Mutating a minibinder against an S23 ribosomal protein

The target was a protein from Sphingobacteriaceae annotated as an S23 ribosomal protein, and the sequence used may be one domain of it.

Target sequence: MATYTNFEDLEIWKSAALLAEKIYLISDEIPLKHDFGMKDQIRRSAASISNNIAEGFEYGNNKDFIRFLRYAKGSTGEFRNQLILLFRANKIEESFYNKMYNDAIVLGKMIGSFMKYLIEFEKQKELNTKVISVNRNF

Starting minibinder, 65 residues: MNEELKKLLSEEDFATYYAAYMFAKIRGVDIERFNEAAKEAAKKLKSGEITKKEFVKILHEAVMQ

Computed backbone of the complex, before any changes:
């Protein structure tokens, strides 16, 4: 019996979604609630991580997935940049900033490791293809 | 998540295992069997019996199962 996996089953997606959830909640509170520019930017940056993971997964092949994981990893950097700006502007407390910043670093490392694994897996698949007929599967 | 693997592996090597684990789930392989192979490989890596390159190769082979 085959087990079907969805993008929401991936730990990298779960971690990204949790970051976005925390941002949505805090950005609806003062002081961010009424700072629409900063609110919009941090929400977009946070959501972009999980969005790229989900889109990459749904293409159903590793080459597209690797490309979108690269975008997701870049989004973790953009998100960390926004956190720095919010903290320096006194829009979030130090404890929240430290936790989110560290979680974003961990997430970026997880995404990078997954990308690296998939890239190496595709290299091994190509070497096998030079010996055997092409078989294009996940 | 396998807590024994977390104890056996460095942070970097655990990240590699976890990447393979996520891909094993995507491919629909037997996760219990995959984790057994990963655990055995992790013990060998810790003892120095195999290299990091050999560890990664074992994980790739287990994902292909």
């Amino acid at each position: 019996m085959a087990t079907y996996t969805n993008f929401e089953d991936l730990e990298i997606w779960k971690s990204a979604a949790l970051l976005a959830e925390k941002i949505y909640l805090i950005s609806d509170e003062i002081p961010l609630k009424h700072d629409f520019g900063m609110k919009d930017q941090i929400r977009r940056s946070a959501a972009s991580i999980s969005n790229n993971i989900a889109e990459g997964f749904e293409y159903g092949n590793n080459k597209d997935f690797i490309r979108f994981l690269r975008y997701a990893k870049g989004s973790t950097g953009e998100f960390r940049n926004q956190l720095i700006l919010l903290f320096r502007a006194n829009k979030i407390e130090e404890s929240f900033y430290n936790k989110m910043y560290n979680d974003a670093i961990v997430l970026g490392k997880m995404i990078g490791s997954f990308m690296k694994y998939l890239i190496e897996f595709e290299k091994q698949k190509e070497l096998n293809t030079k010996v055997i007929s092409v078989n294009r599967n996940f | 998540m396998n807590e024994e693997l977390k104890k056996l592996l460095s942070e970097e090597d655990f990240a590699t295992y976890y990447a393979a684990y996520m891909f094993a789930k995507i491919r629909g392989v037997d996760i219990e069997r995959f984790n057994e192979a990963a655990k055995e490989a992790a013990k060998k890596l810790k003892s120095g019996e195999i290299t990091k390159k050999e560890f990664v190769k074992i994980l790739h082979e287990a994902v292909m199962q």

The site was mostly helical. On the target, one helix presented M110, S113, F114, Y117, L118 and F121, a largely nonpolar strip with charged residues at its edges. Beside it lay F57, N62 and a stretch near the N-terminus that included L10, E11 and I12. The binder faced this surface with helices 2 and 4.

All structures and binding effects here were computed, so experiments might show something different. Each mutant was made from the reference, meaning the best design so far, and compared with it. Mutations always refer to the binder.

1. V63->Y, in helix 4, lowered predicted affinity. The valine had made only glancing contact with target Y117 and F121, and with tyrosine the model could not place the binder reliably. A loose contact need not mean spare room, and the ring may have been too large for this gap. The starting design remained the reference.

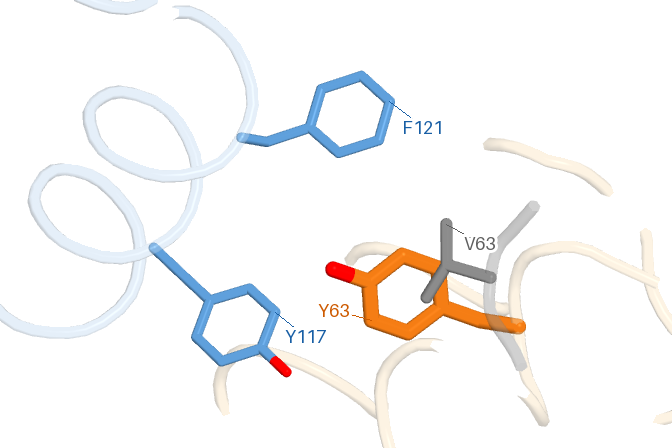
V63->Y is shown near target Y117 and F121, with the old side chain in gray, the new one in orange and target residues in blue. The close-ups each come from a single predicted structure, whose polar contacts are dashed; the text goes by what most predictions agree on, which may be fewer bonds.

2. I26->A, in helix 2, left predicted affinity about the same. The isoleucine had rested against target L10, F57 and F138, whereas alanine had no lasting contact. The binder shifted, so that its Y18 left target E11 and M110 and its M22 left target I12. In exchange, binder K6 formed a salt bridge with target E11, and the binder's own E11 met target V106 and M110. These new contacts may have offset the lost ones. The mutation was not kept.

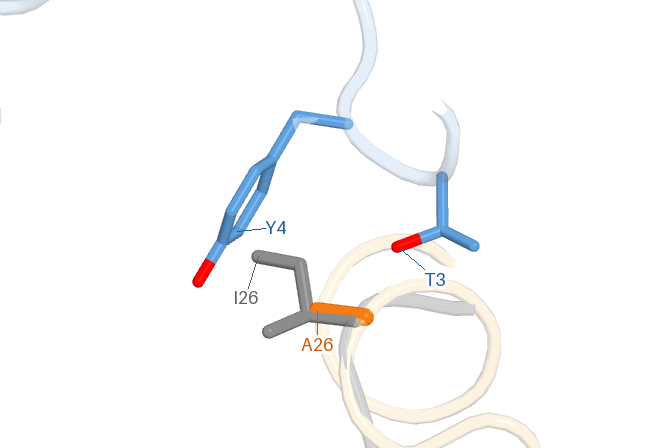
I26->A is shown with target T3 and Y4, the old binder laid onto the new pose.

3. A19->R was expected to hurt binding. The alanine, in helix 2, had nestled against target S113, F114 and Y117, and the arginine mutant had no dependable binding mode. A long, charged side chain probably could not fit where a methyl group had met aromatic rings. The reference was unchanged.

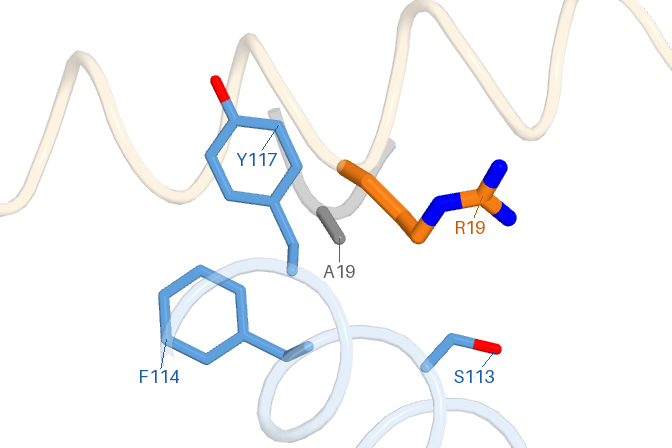
A19->R is shown with target S113, F114 and Y117.

4. A19->E also brought a predicted loss and was dropped. Alanine's fit against target S113, F114 and Y117 again gave way to an uncertain placement. Since both signs of charge fared poorly, the likely trouble was added bulk, the cost of burying a charge, or both.

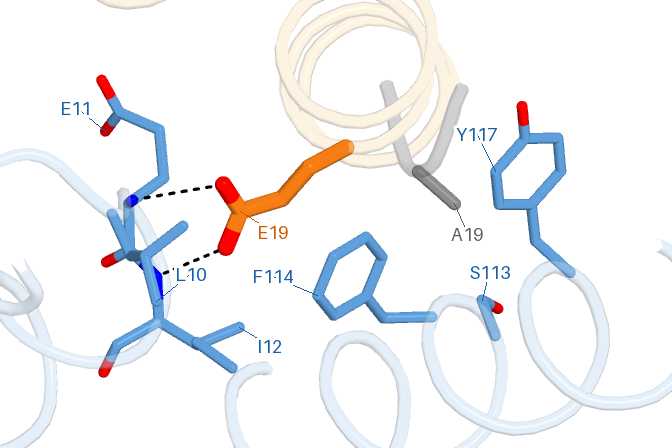
A19->E is shown with target L10, E11, I12, S113, F114 and Y117.

5. With K25->Y, in helix 2, predicted affinity was essentially unchanged. The lysine had made a hydrogen bond, involving backbone, to target T5, while the tyrosine lay against target T5 and D9. This looked like an even trade of a polar contact for surface packing at a tolerant position. The reference kept its lysine.

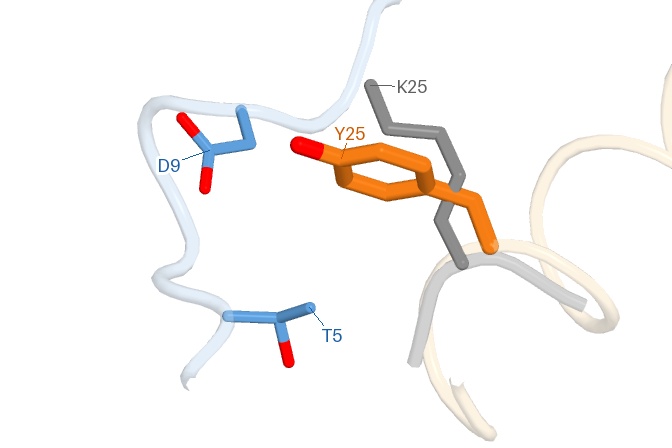
K25->Y is shown with target T5 and D9.

6. A19->H was predicted to impair binding and was set aside. No trustworthy arrangement replaced the alanine's contacts with target S113, F114 and Y117. Histidine is usually uncharged, so charge alone was unlikely to explain the results at this position. All three replacements were larger and more polar than alanine, which suggested a tight, nonpolar space.

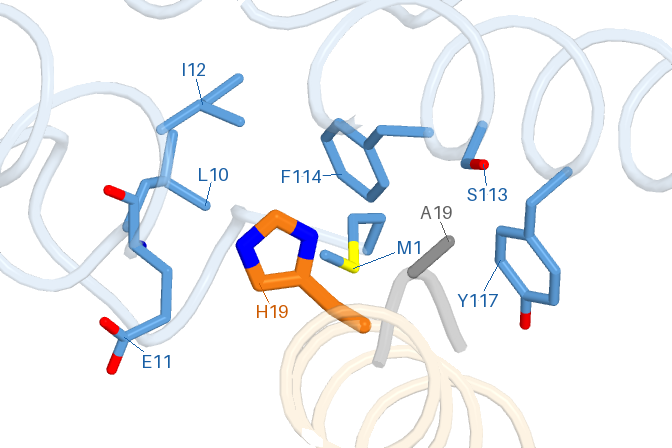
A19->H is shown with target L10, E11, I12, S113, F114 and Y117, among others.

7. A20->G, in helix 2, produced a large predicted gain. The alanine had pressed against target Y117, which the glycine only grazed. Meanwhile, in helix 4, binder L59 gained a hydrogen bond involving backbone with target Y117, and binder V63 settled against target F121. Glycine normally costs helix stability, but removing the methyl group may have made room for the tyrosine and let helix 4 approach more closely. This mutant became the reference.

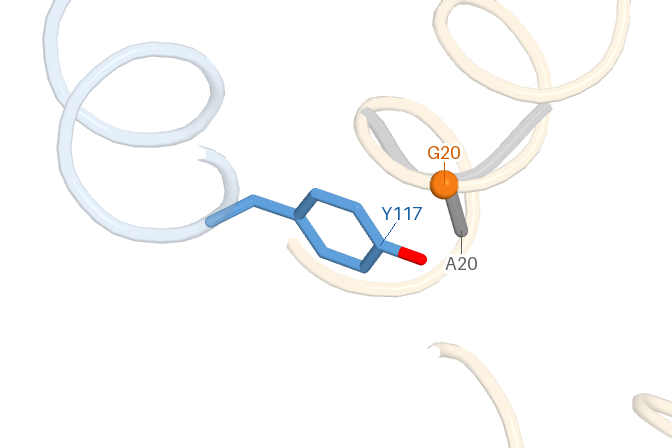
A20->G is shown with target Y117.

8. Predicted affinity fell sharply with A15->P, in helix 2. The alanine had only brushed target S113, yet the proline mutant could not be positioned with any certainty. Proline lacks the amide hydrogen that helical hydrogen bonding needs, so it probably distorted the helix carrying much of the interface. It was discarded.

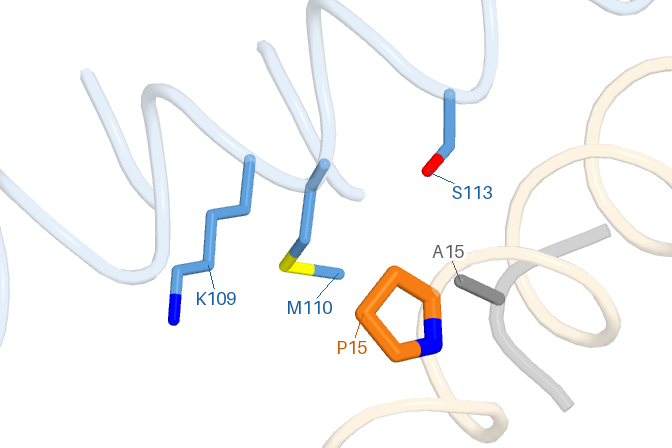
A15->P is shown with target K109, M110 and S113.

9. For R27->Q, in helix 2, predicted affinity was lower, and the reference stood. The arginine had been in marginal contact with target F121, and the glutamine had no consistent partner on the target. So small a change in contacts did not clearly explain the loss.

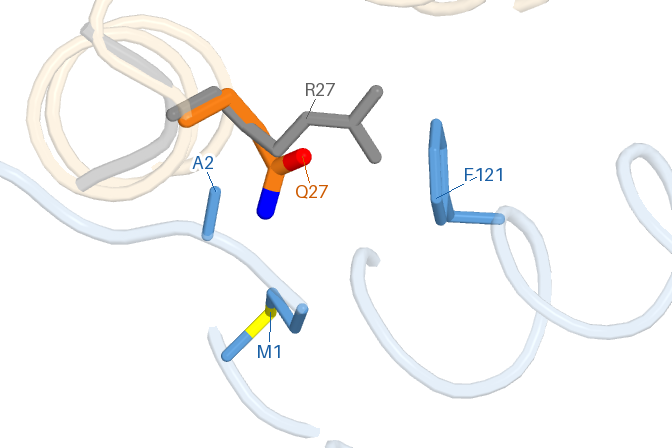
R27->Q is shown with target M1, A2 and F121.

10. F23->D caused a large predicted loss and was not carried forward. The phenylalanine, in helix 2, had sat among target N62, Y117, L118 and F121, and with aspartate the binder's placement became unreliable. A carboxylate is costly to strip of water, and these mostly nonpolar neighbors probably offered little in return.

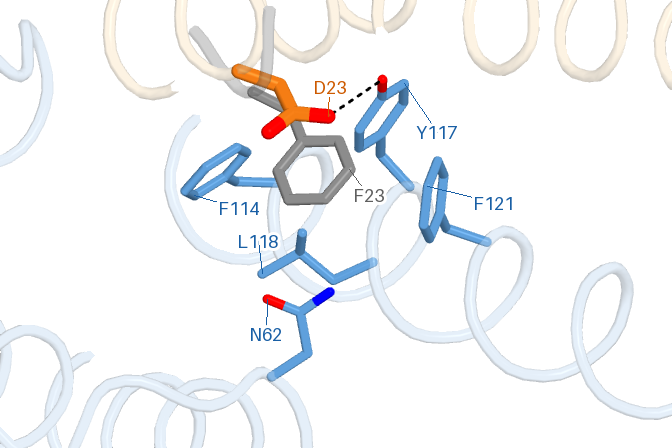
F23->D is shown with target N62, F114, Y117, L118 and F121.

11. F23->R was likewise expected to hurt binding severely. The ring's contacts with target N62, Y117, L118 and F121 were replaced by no convincing pose. Arginine can stack on aromatic rings, but that did not appear to compensate here. Together with the aspartate result, this suggested that the patch disfavored either charge. The reference retained F23.

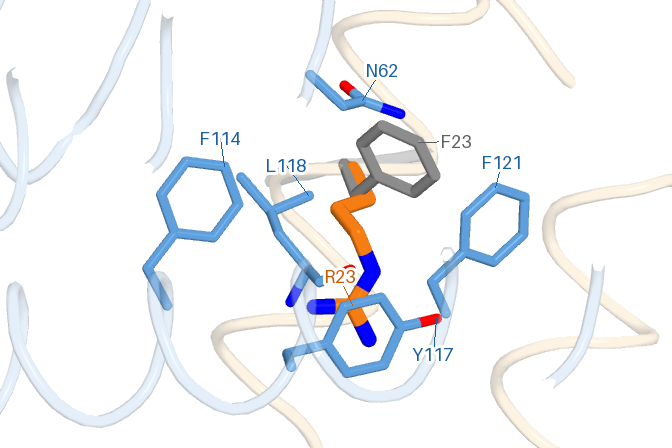
F23->R is shown with target N62, F114, Y117, L118 and F121, the mutant laid onto the earlier design's pose.

12. F23->M/I26->V/M64->R decreased predicted affinity. In helix 2, the methionine kept phenylalanine's contacts with target L118 and F121 but not those with N62 and Y117. The valine did not hold on to target L10, F57 or F114 as isoleucine had. In helix 4, M64 had lain against target F121 and K125, whereas arginine merely skimmed target Q124.

The binder also moved, much as it had in mutant 2. Its K6 paired with target E11 and its own E11 reached target V106 and M110, while its Y18 lost target E11 and M110 and its M22 lost target E11. Thinner nonpolar packing was a plausible cause of the decrease, but no single mutation could be blamed. None was kept.

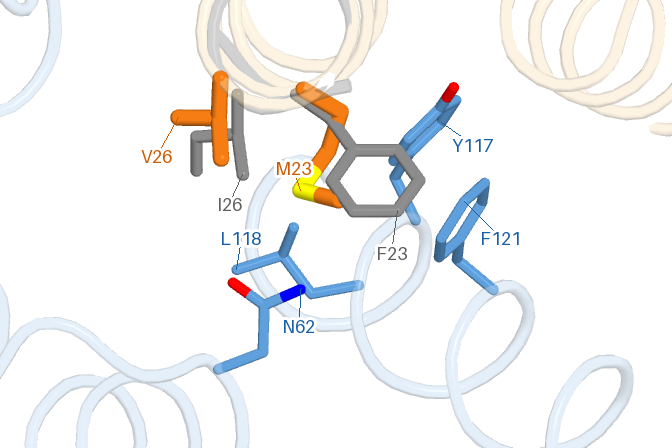
The F23->M/I26->V part of this mutant is shown with target N62, Y117, L118 and F121, the old binder laid onto the new pose.

13. M22->A, in helix 2, was predicted to impair binding greatly. The methionine had spanned target E11, I12 and F114, and without it the model found no dependable placement. Its long, flexible side chain probably filled a space between the target's N-terminal stretch and the aromatic strip that alanine could not reach. M22 stayed.

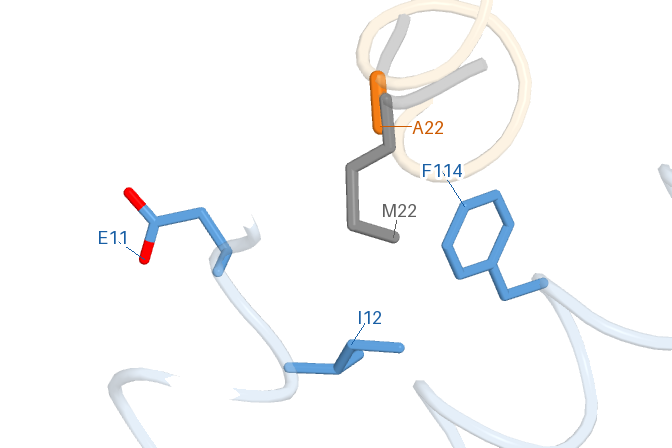
M22->A is shown with target E11, I12 and F114.

14. K57->E, in helix 4, made no appreciable difference to predicted affinity. Lysine and glutamate both came only lightly against target Q124. Tolerance of a charge reversal suggested an exposed position at the rim of the interface. The mutation was not adopted.

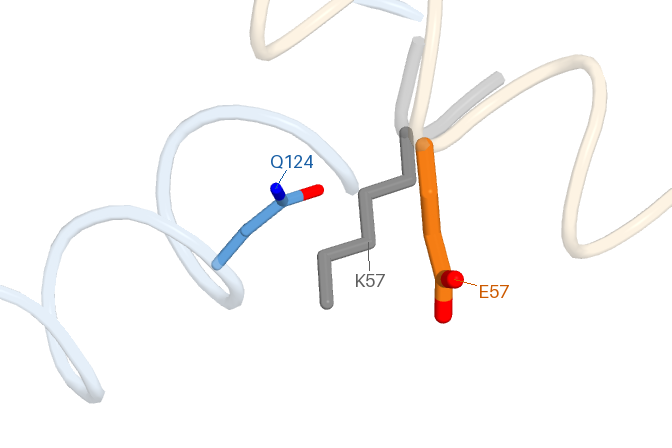
K57->E is shown with target Q124.

15. Y18->F, in helix 2, increased predicted affinity. Both rings lay against target E11 and M110, so the contacts did not reveal why. The tyrosine's hydroxyl had shown no hydrogen bond to the target, and removing it may have spared the cost of partly burying a polar group. This mutant became the reference, carrying G20 and F18.

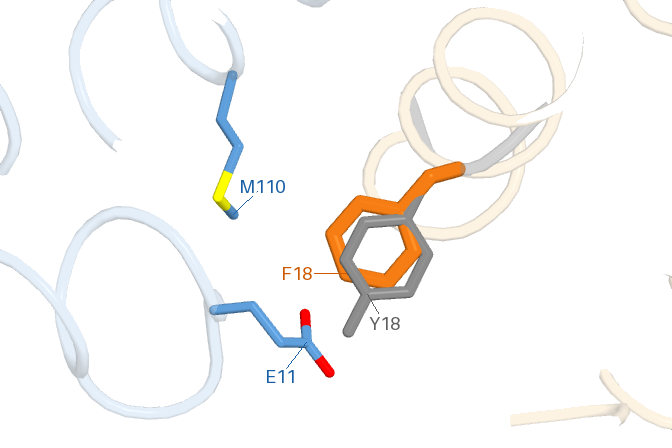
Y18->F is shown with target E11 and M110.

16. A15->L/F23->N/R27->E, all in helix 2, was predicted to improve binding. Where alanine had just brushed target S113, L15 reached target M110 and made a hydrogen bond involving backbone with S113. N23 lost phenylalanine's contact with target N62 but stayed against Y117, L118 and F121. E27 met target F121 more fully than arginine had. Elsewhere, binder T16 gained contact with target Y117 and binder M64 with target Q124, while binder L59 lost its hydrogen bond to Y117.

Leucine may have added useful nonpolar surface, and neutral asparagine may have avoided the penalty inferred for aspartate and arginine at position 23. None of these mutations was tested alone, however, so the gain belonged to the combination, which became the reference.

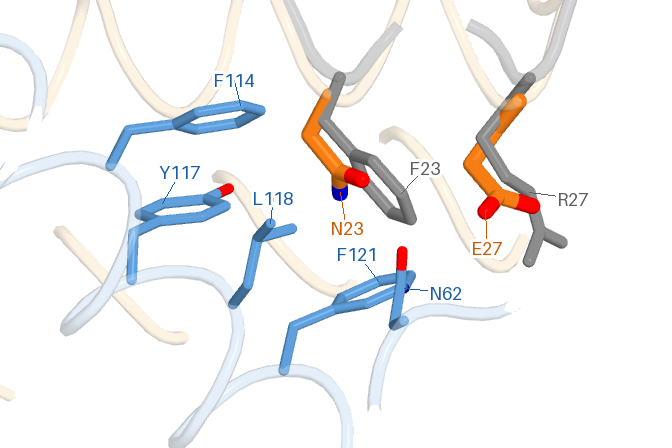
The F23->N/R27->E part of this mutant is shown with target N62, F114, Y117, L118 and F121.

The best design overall was mutant 16, which differed from the start by A15->L/Y18->F/A20->G/F23->N/R27->E. Its predicted affinity was much higher than that of the starting design, and its interface was modelled with confidence.

Final sequence: MNEELKKLLSEEDFLTYFAGYMNAKIEGVDIERFNEAAKEAAKKLKSGEITKKEFVKILHEAVMQ

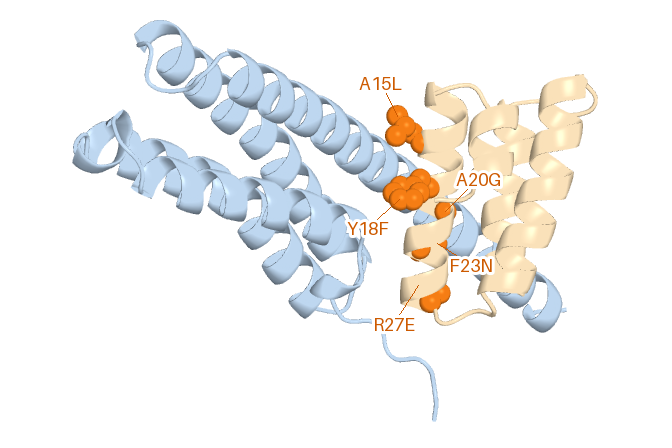
The whole final complex is shown with the target in pale blue, the binder in pale orange and the side chains that differ from the start as orange spheres.

For this target, the predictions favored a binder that left room around the target's Y117 and placed nonpolar side chains on either side. In helix 2, that meant glycine at 20, a small alanine at 19, a long methionine at 22 against target I12 and F114, and phenylalanine at 18 against target M110. Leucine at 15, asparagine at 23 and glutamate at 27 were favored as a set. I26 covered target L10, F57 and F114, and both mutants that shortened it shifted the pose. In helix 4, L59, H60, V63 and M64 together covered target Y117 and F121. At the edges, binder E11 paired with target K109 and binder K25 with target E11, although positions 25 and 57 had each tolerated a very different side chain.

The predictions disfavored larger polar residues at 19, either charge at 23, proline at 15, alanine at 22, tyrosine at 63 and glutamine at 27.